The binder covers a surface of the glycine cleavage system H protein (from Protostomia) made up of a greasy loop near the N-terminus, neighboring strand residues and a partly acidic stretch toward the C-terminus. All structures and binding effects here come from prediction rather than measurement.

The target, possibly one domain of the protein: MLQFRVLSRLSSFYQTAPFTDISSTPTLLFVDVRYSNRHEWVKVERNICTVGLSEYASKQLGDVVYIELPQIDAKLHKDDEVGVVESVKAATELYSPVGGTVKHINTKVVDKPSLLNKSPQDDGWLFKLELSSPEEVDSLMTASEYKDFLDSDEC

The starting nanobody, numbered sequentially rather than by an antibody scheme: QVQLQESGGGLVQAGGSLRLSCAASGTTFKRRQVGWYRQAPGKERELVAGINGDGEILYADSVKSRFTISRDNAKNTVYLQMNSLKPEDTAVYYCAAAILSEGYIEYWGQGTQVTVSS

Co-folded model of the target and the binder:
């Protein structure tokens, strides 16, 4: 984790980082949720990204009956097709909104796909990634931008 | 290459007001969580106020109702309006911006001194 700190000390002789005392360094105030234009949500804590489908997407799908998730340890790229979600009305591809390595999948939602309908933004999460490029999350919409997107003709 | 530059600090009498500015270059504040922090001599750095990409705002209890954080995305600048200043508000004030996805503060400014005299 901190190999670069030793090298960074050498490169920053004139700038000790007096704010790097971990016990006194404040952490971020807000849990940040981001959205893609395909209606995936992304919630990030440290380098771990949780991915799911928005309430809007769940409603558009209708009653979900089958979910296929990526394999643990799979290496994904942004916008890769990674699985399938099937409802009584339709089948659609599941994409990853960001790149990373799959660390967890939600076996509960595979066992009971209706959990995606009942709790899309919480217990109905789909998979978790260790992010490869955190900056990809910065390209996703905030919740406010996503609300505007849903009100637009482009949704 | 990213720089956060605070301005607006100085000496002010108790009851007075100051407005701090934090201008960013090399990055944008638009979607970032940004905070104002302060550190008095001999004390730990503490959060004063924070704002996220959606405009949600938090304040430390000690400054609530007296301080106002705001963001102007067109100027890529975050402000801290400080009213009804007290001597205990004396500190170096820092602007900080987080990596949106990780919850860690990635960038810190160099700080601006605020001194409130009685």
């Amino acid at each position: 984790m901190l190999q670069f700190r030793v090298l960074s000390r050498l490169s920053s002789f004139y700038q000790t980082a007096p704010f790097t005392d971990i016990s006194s360094t404040p952490t971020l105030l807000f849990v940040d949720v981001r959205y893609s234009n395909r209606h995936e949500w992304v919630k990030v804590e440290r380098n771990i990204c949780t991915v799911g489908l928005s309430e809007y997407a769940s409603k558009q799908l209708g009653d979900v009956v089958y979910i296929e998730l990526p394999q643990i340890d799979a290496k994904l790229h942004k916008d890769d097709e990674v699985g399938v979600v099937e409802s009584v009305k339709a089948a659609t591809e599941l994409y990853s909104p960001v790149g990373g390595t799959v660390k967890h999948i939600n076996t509960k939602v595979v066992d009971k796909p209706s959990l995606l309908n009942k709790s899309p933004q919480d217990d109905g999460w789909l998979f978790k990634l260790e992010l490869s490029s955190p900056e990809e999350v910065d390209s996703l919409m905030t919740a406010s931008e996503y609300k505007d997107f849903l009100d637009s003709d482009e949704c | 290459q990213v720089q956060l530059q605070e301005s607006g600090g100085g000496l002010v009498q108790a009851g007075g007001s100051l407005r701090l500015s934090c201008a960013a270059s090399g990055t944008t504040f638009k979607r970032r969580q940004v905070g104002w922090y302060r550190q008095a001599p001999g004390k730990e750095r503490e959060l004063v106020a924070g704002i996220n990409g959606d405009g949600e705002i938090l304040y430390a209890d000690s400054v609530k109702s007296r301080f106002t954080i705001s963001r102007d995305n067109a100027k890529n600048t975050v402000y801290l309006q400080m009213n009804s200043l007290k001597p205990e508000d004396t500190a170096v004030y820092y602007c900080a911006a987080a990596i949106l996805s990780e919850g860690y503060i990635e960038y810190w400014g160099q700080g601006t001194q605020v001194t409130v005299s009685s």

Substitutions are always in the binder, and each design is compared with the reference, meaning the best design so far.

## Design 1: positions 33 and 57

Proline in place of Gln33, with threonine in place of Ile57, appears to impair predicted binding. In the reference, CDR1's Gln33 rests on target Leu28 and Phe30 and hydrogen-bonds to the Phe30 backbone, while Ile57 only grazes Phe30. Proline cannot donate a hydrogen bond, which may matter, but the variant has no reliable pose to check.

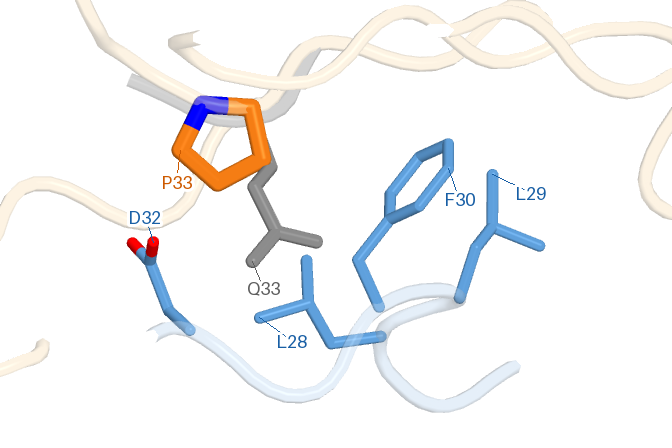
Proline in place of Gln33 near target Leu28, Leu29 and Phe30, with old side chains gray, new ones orange and target residues blue. Here and below, any dashes link polar atoms that lie close in one sampled model; some don't hold up in repeat predictions, and the text doesn't count them.

## Design 2: positions 32 and 101

Provided tyrosine is in place of Arg32 and isoleucine in place of Ser101, the binder's modelled hold will loosen. Arg32 has no steady partner, and Ser101 in CDR3 only skims the target around Val44, Pro134 and Asp138. With the new pose uncertain, these sparse contacts don't explain the loss.

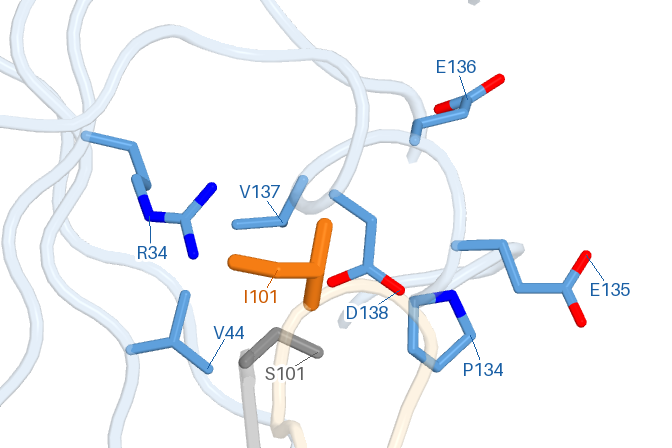
Isoleucine in place of Ser101, near target Val44, Pro134 and Asp138.

## Design 3: positions 106 and 107

With tryptophan in place of Glu106 and arginine in place of Tyr107, predicted binding should strengthen. Neither original CDR3 residue engages the target steadily. Trp106 now lies against target Pro26, Leu28 and Leu29, a nonpolar patch that plausibly suits an indole better than a carboxylate. Arg107 finds no partner, though its contribution isn't tested separately.

The pose also shifts: binder Arg32 gains a salt bridge to target Asp138, Ser101 reaches target Glu135, and Tyr104 reaches target Leu28. This design becomes the reference.

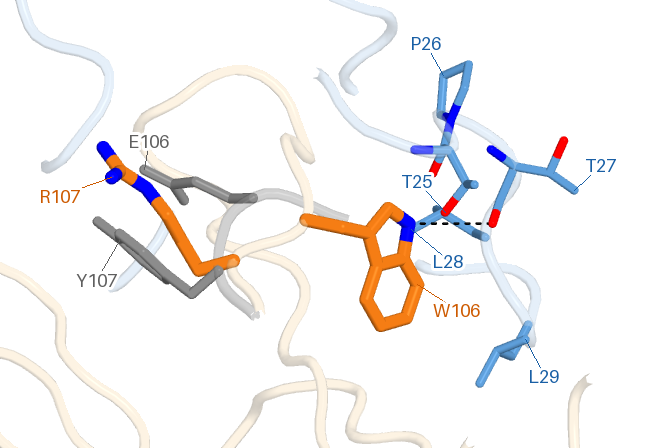
Tryptophan in place of Glu106 and arginine in place of Tyr107, with target Pro26, Leu28 and Leu29.

## Design 4: positions 31 and 106

Leucine in place of Arg31, with phenylalanine in place of Trp106, appears to impair modelled binding severely. CDR1's Arg31 forms a salt bridge with target Glu145, hydrogen-bonds to the Asp138 backbone and leans on Thr142. Leucine cannot supply those polar side-chain interactions, and phenylalanine offers less surface than tryptophan. No convincing pose emerges, and either change could be responsible.

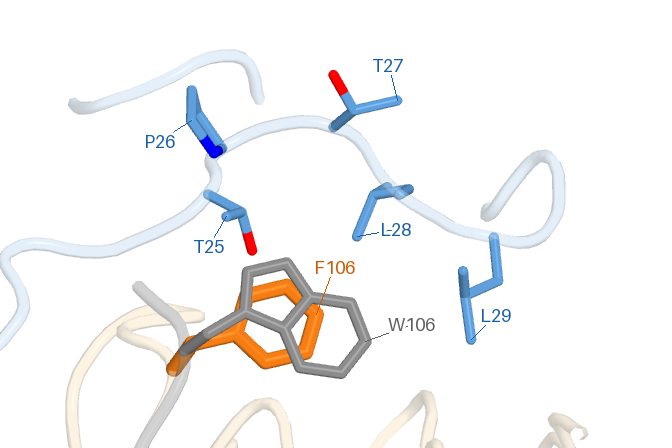
Phenylalanine in place of Trp106, beside target Pro26, Leu28 and Leu29.

## Design 5: positions 50, 104 and 105

Given asparagine in place of Gly50, phenylalanine in place of Tyr104 and leucine in place of Ile105, the predicted hold will loosen sharply. Tyr104 sits against target Leu28, Asp32 and Val44 and hydrogen-bonds to Asp32, and phenylalanine lacks its hydroxyl. Asparagine might crowd target Leu29 and Phe30, which Gly50 just brushes, while Ile105 has no steady contact. The variant's placement is too uncertain to say more.

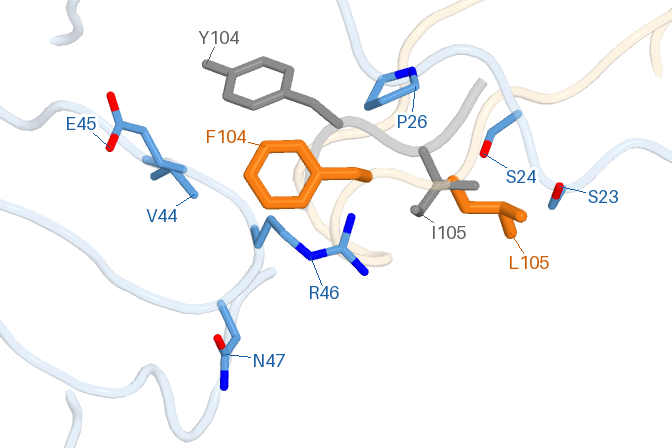
Phenylalanine in place of Tyr104 and leucine in place of Ile105, with target Pro26, Val44 and Arg46.

## Design 6: positions 31, 33 and 106

When isoleucine goes in place of Arg31, arginine in place of Gln33 and aspartate in place of Trp106, computed binding should weaken greatly. There is no dependable pose, but three anchors change at once. Arg31's salt bridge partner, target Glu145, would face a neutral side chain, and two charges would land by the greasy loop that Gln33 and Trp106 cover.

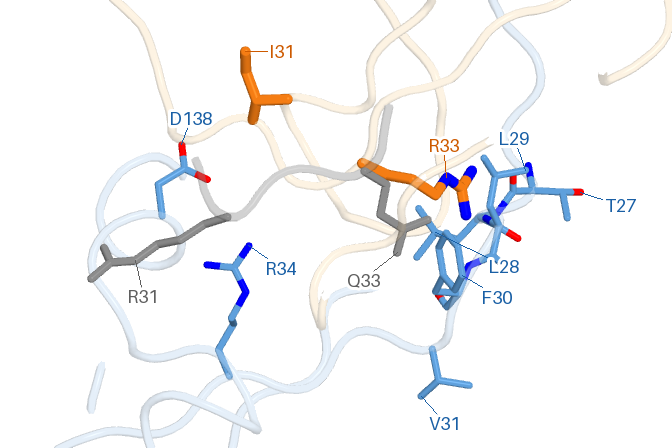
Arginine in place of Gln33 and isoleucine in place of Arg31, with target Leu28, Phe30, Arg34 and Asp138.

## Design 7: positions 35 and 104

Glutamate in place of Gly35, with arginine in place of Tyr104, appears to damage predicted binding badly. Gly35 lies just within reach of target Leu29, an unpromising spot for an acid. Arginine could in principle pair with target Asp32, but may replace the ring poorly against Leu28 and Val44. The complex is too uncertain to test either idea.

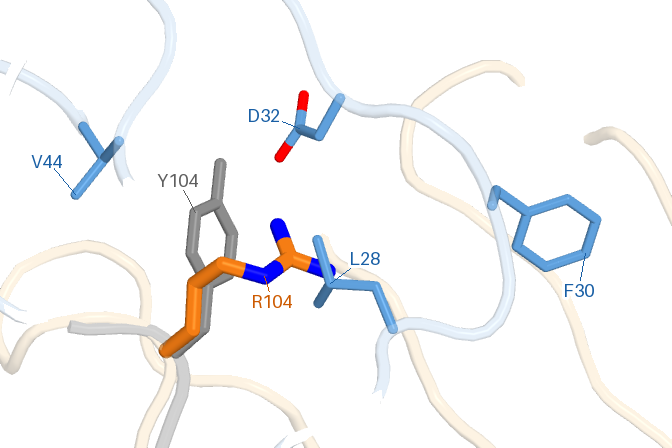
Arginine in place of Tyr104, near target Leu28, Asp32 and Val44.

## Design 8: positions 31 and 33

Provided isoleucine is in place of Arg31 and proline in place of Gln33, the modelled hold will slacken drastically, with no credible pose. The reference uses these CDR1 residues to bridge both sides of the site, Arg31 reaching target Asp138 and Glu145, and Gln33 bonding to the backbone of target Leu29 and Phe30. Losing both polar side chains is a likely cause.

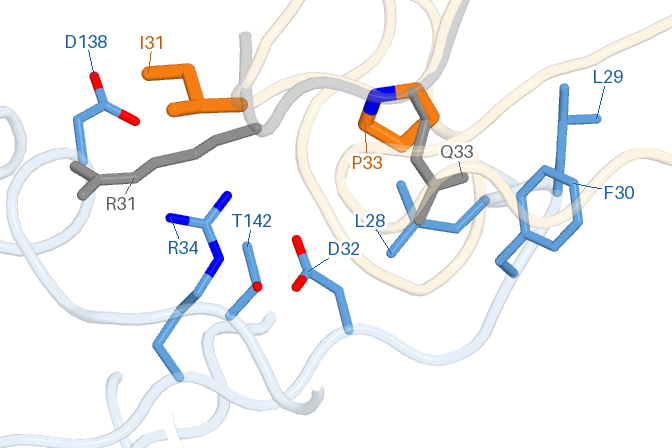
Isoleucine in place of Arg31 and proline in place of Gln33, with target Leu29, Phe30, Asp138 and Thr142.

## Design 9: positions 34, 98 and 106

With leucine in place of Val34, aspartate in place of Ala98 and leucine in place of Trp106, predicted binding should weaken. In a shifted pose, Leu106 keeps target Pro26 and Leu28 but misses Leu29, and Ser101 leaves target Glu135. Binder Ala98 merely grazes Leu28, whereas Asp98 sits near target Asp32, where it may be repelled. Position 34 stays marginal. Reduced coverage and like charges could both contribute.

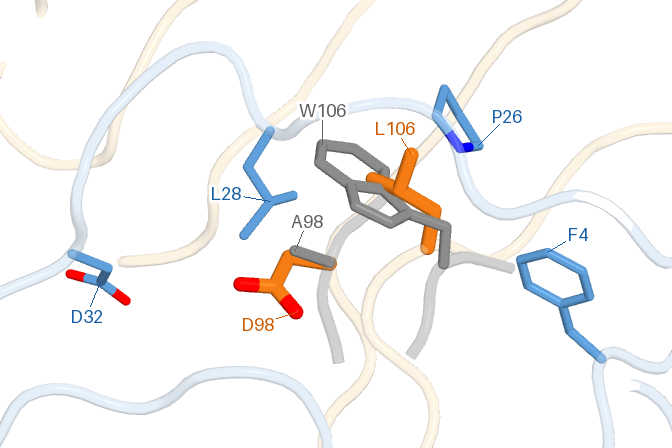
Leucine in place of Trp106 and aspartate in place of Ala98, with target Pro26, Leu28 and Asp32.

## Design 10: positions 54 and 58

Asparagine in place of Asp54, with tyrosine in place of Leu58, appears to impair computed binding heavily. In CDR2, Asp54 hydrogen-bonds to target Thr142 and Ser144, and Leu58 nestles against target Leu29 and Phe30. A neutral amide may accept those bonds less well, or tyrosine may be too bulky. Without a trustworthy pose, both remain guesses.

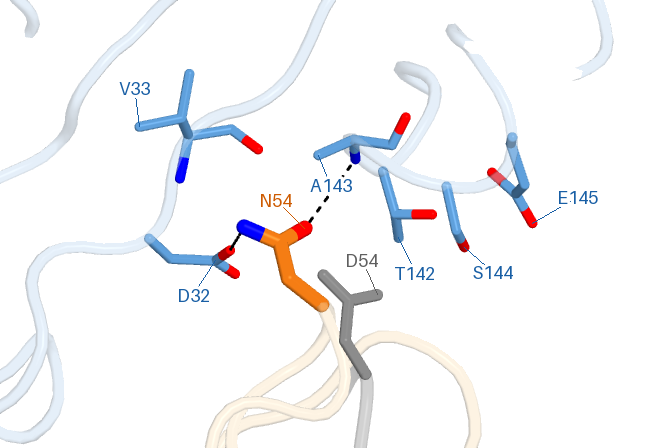
Asparagine in place of Asp54, beside target Thr142, Ala143 and Ser144.

## Design 11: positions 31 and 106

Given isoleucine in place of Arg31 and tyrosine in place of Trp106, the predicted hold will loosen dramatically, and the pose is unresolved. Tyrosine keeps a ring for target Pro26, Leu28 and Leu29, but isoleucine cannot pair with target Glu145. Every design lacking Arg31 so far fares much worse, which suggests it matters, although each also alters another contact residue.

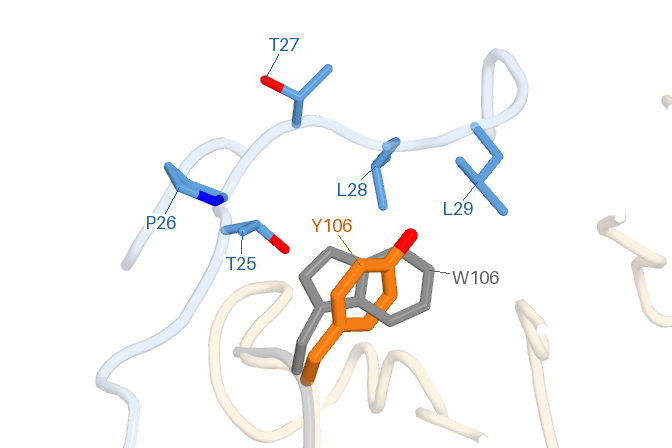
Tyrosine in place of Trp106, near target Pro26, Leu28 and Leu29.

## Design 12: positions 56, 100 and 104

When aspartate goes in place of Glu56, aspartate in place of Leu100 and arginine in place of Tyr104, modelled binding should fall steeply. Leu100 rests on target Val44, Val137 and Asp138, so an acid there would face nonpolar side chains and a like charge. Shortening Glu56 could cost its contact with target Phe30, and Tyr104's ring is gone again. No firm pose confirms these inferences.

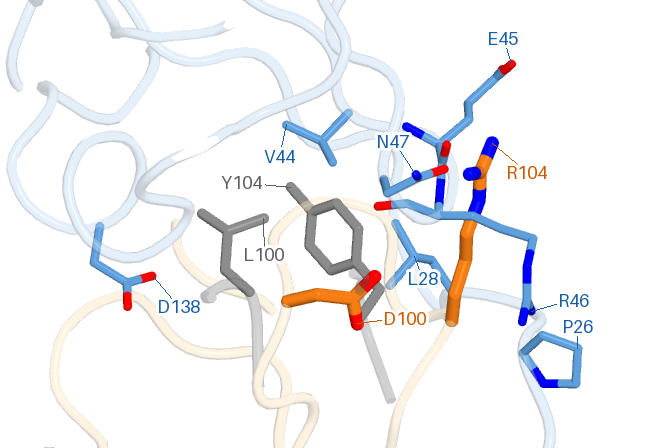
Arginine in place of Tyr104 and aspartate in place of Leu100, with target Leu28, Val44 and Asp138.

## Design 13: positions 53, 102 and 104

Aspartate in place of Gly53, tyrosine in place of Glu102 and tryptophan in place of Tyr104 appear to improve predicted binding greatly. Positions 53 and 102 go from having no steady contact to engaging the target: Asp53 hydrogen-bonds to Thr142 and Ser144, and Tyr102 settles on Ser132 and Pro134. Trp104 keeps target Leu28, Asp32 and Val44, trading the hydrogen bond to Asp32 for one to the Val44 backbone.

As the pose shifts, binder Asp54 gives up its bonds to Thr142 and the Ser144 backbone, and Arg31 gains one to the target's Leu140 backbone. Binder Arg31 and Arg32 both approach target Arg34, apparently a tolerable cost. The three substitutions share the credit and carry forward as the new reference.

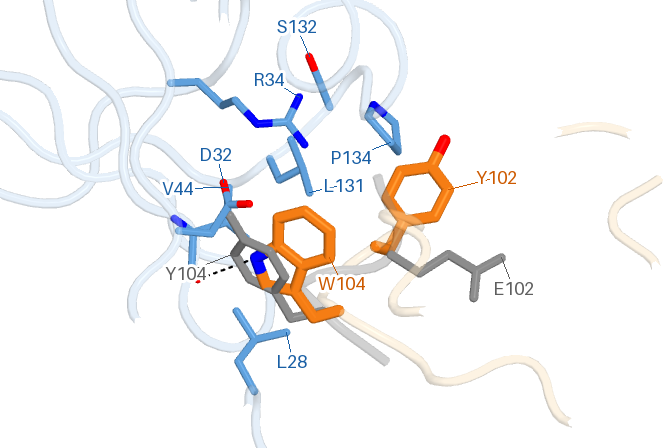
Tryptophan in place of Tyr104 and tyrosine in place of Glu102, with target Leu28, Val44, Ser132 and Pro134.

## Design 14: positions 56 and 103

Provided methionine is in place of Glu56 and glutamine in place of Gly103, the computed hold will loosen markedly. Gly103 makes a backbone-to-backbone hydrogen bond with target Arg46, and a side chain might obstruct that approach or reshape CDR3. Methionine looks chemically compatible with target Phe30, Glu56's partner, but the lack of a settled pose leaves the cause open.

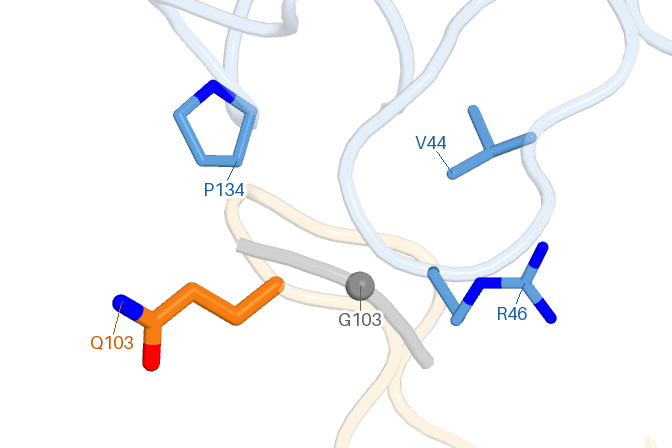
Glutamine in place of Gly103, near target Val44, Arg46 and Pro134.

## Design 15: positions 28 and 29

With aspartate in place of Thr28 and leucine in place of Phe29, predicted binding should strengthen. Neither CDR1 position touches the target steadily, before or after. The pose shifts and binder Asp53 gains a hydrogen bond to the backbone of target Ala143. The effect may be indirect, perhaps through loop shape, since local contacts don't explain it. This design becomes the reference.

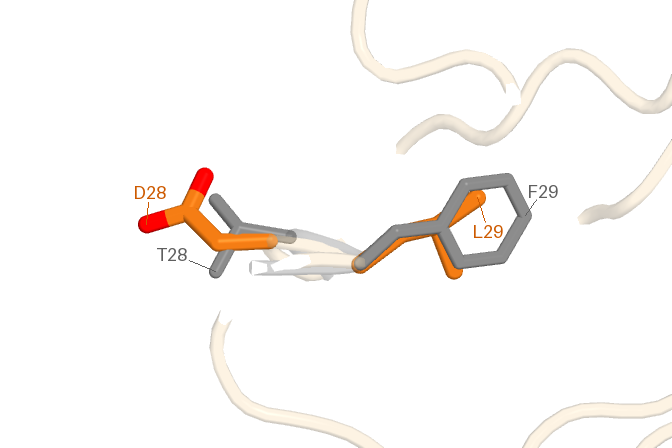
Aspartate in place of Thr28 and leucine in place of Phe29, with no target residue close enough to draw.

## Design 16: positions 32, 34 and 100

Lysine in place of Arg32, tyrosine in place of Val34 and methionine in place of Leu100 appear to impair modelled binding severely. Lys32 keeps the charge but loses the salt bridge to target Asp138, so arginine's reach and geometry may matter. Met100 retains target Val44 and Val137 but drops Pro134 and Asp138, and position 34 still only brushes target Leu29. The shifted pose adds some packing elsewhere but costs binder Arg31 and Asp53 interactions with target Thr142.

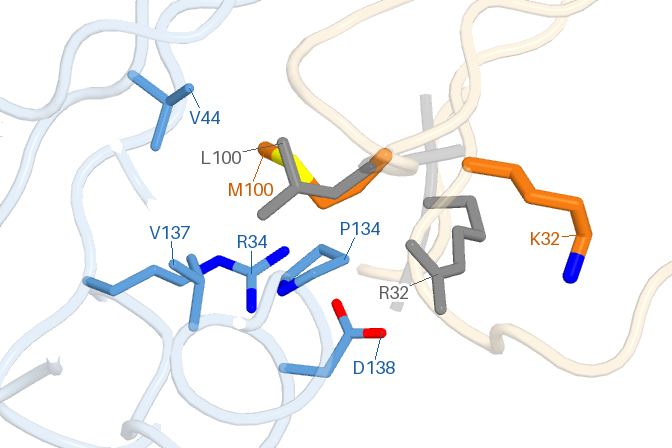
Methionine in place of Leu100 and lysine in place of Arg32, with target Val44, Pro134, Val137 and Asp138.

## Design 17: positions 32, 57 and 100

Given glycine in place of Arg32, threonine in place of Ile57 and alanine in place of Leu100, the predicted hold will loosen sharply. The salt bridge to target Asp138 disappears, and Ala100 reaches only target Val137. Position 57 remains peripheral. In the shifted pose, binder Tyr102 leaves target Pro134 and Asp53 loses bonds to target Thr142 and the Ser144 backbone. Gains elsewhere, including a Trp106 bond to the target's Pro26 backbone, seem unable to compensate.

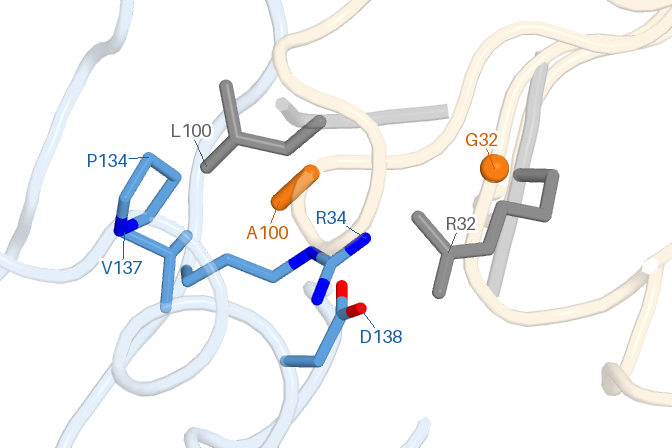
Alanine in place of Leu100 and glycine in place of Arg32, with target Pro134, Val137 and Asp138.

## The overall best

Design 15 is best overall, with a confidently modelled interface and far better predicted binding than the start. It carries Asp28, Leu29, Asp53, Tyr102, Trp104, Trp106 and Arg107.

Its sequence: QVQLQESGGGLVQAGGSLRLSCAASGTDLKRRQVGWYRQAPGKERELVAGINDDGEILYADSVKSRFTISRDNAKNTVYLQMNSLKPEDTAVYYCAAAILSYGWIWRWGQGTQVTVSS

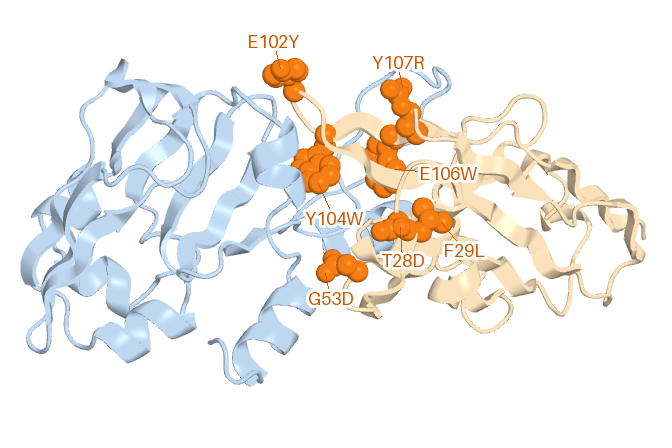
The final complex, with the target pale blue, the binder pale orange and side chains that differ from the start as orange spheres.

## What this target wants

The predictions favor large aromatics in CDR3: Trp106 on target Pro26, Leu28 and Leu29, Trp104 on Leu28 and Val44, and Tyr102 on Pro134. Alongside them, binder Leu100 fills the patch around target Val44 and Val137, and Gly103 bonds to the target's Arg46 backbone. Binder Gln33 satisfies the greasy loop's backbone, while Asn52, Glu56 and Leu58 cover target Phe30.

On the polar side, they favor arginines at binder positions 31 and 32 for target Glu145 and Asp138, and a hydrogen-bond acceptor, Asp53, for target Thr142 and Ser144. In the final model, binder Asp54 and Asp61 also pair with target Lys147 and Arg5.

They disfavor replacing those arginines, shrinking Trp106 or Leu100, putting proline at 33, enlarging Gly103 and adding charge against the nonpolar patches. Because every design changes several positions, these preferences are inferred from combinations.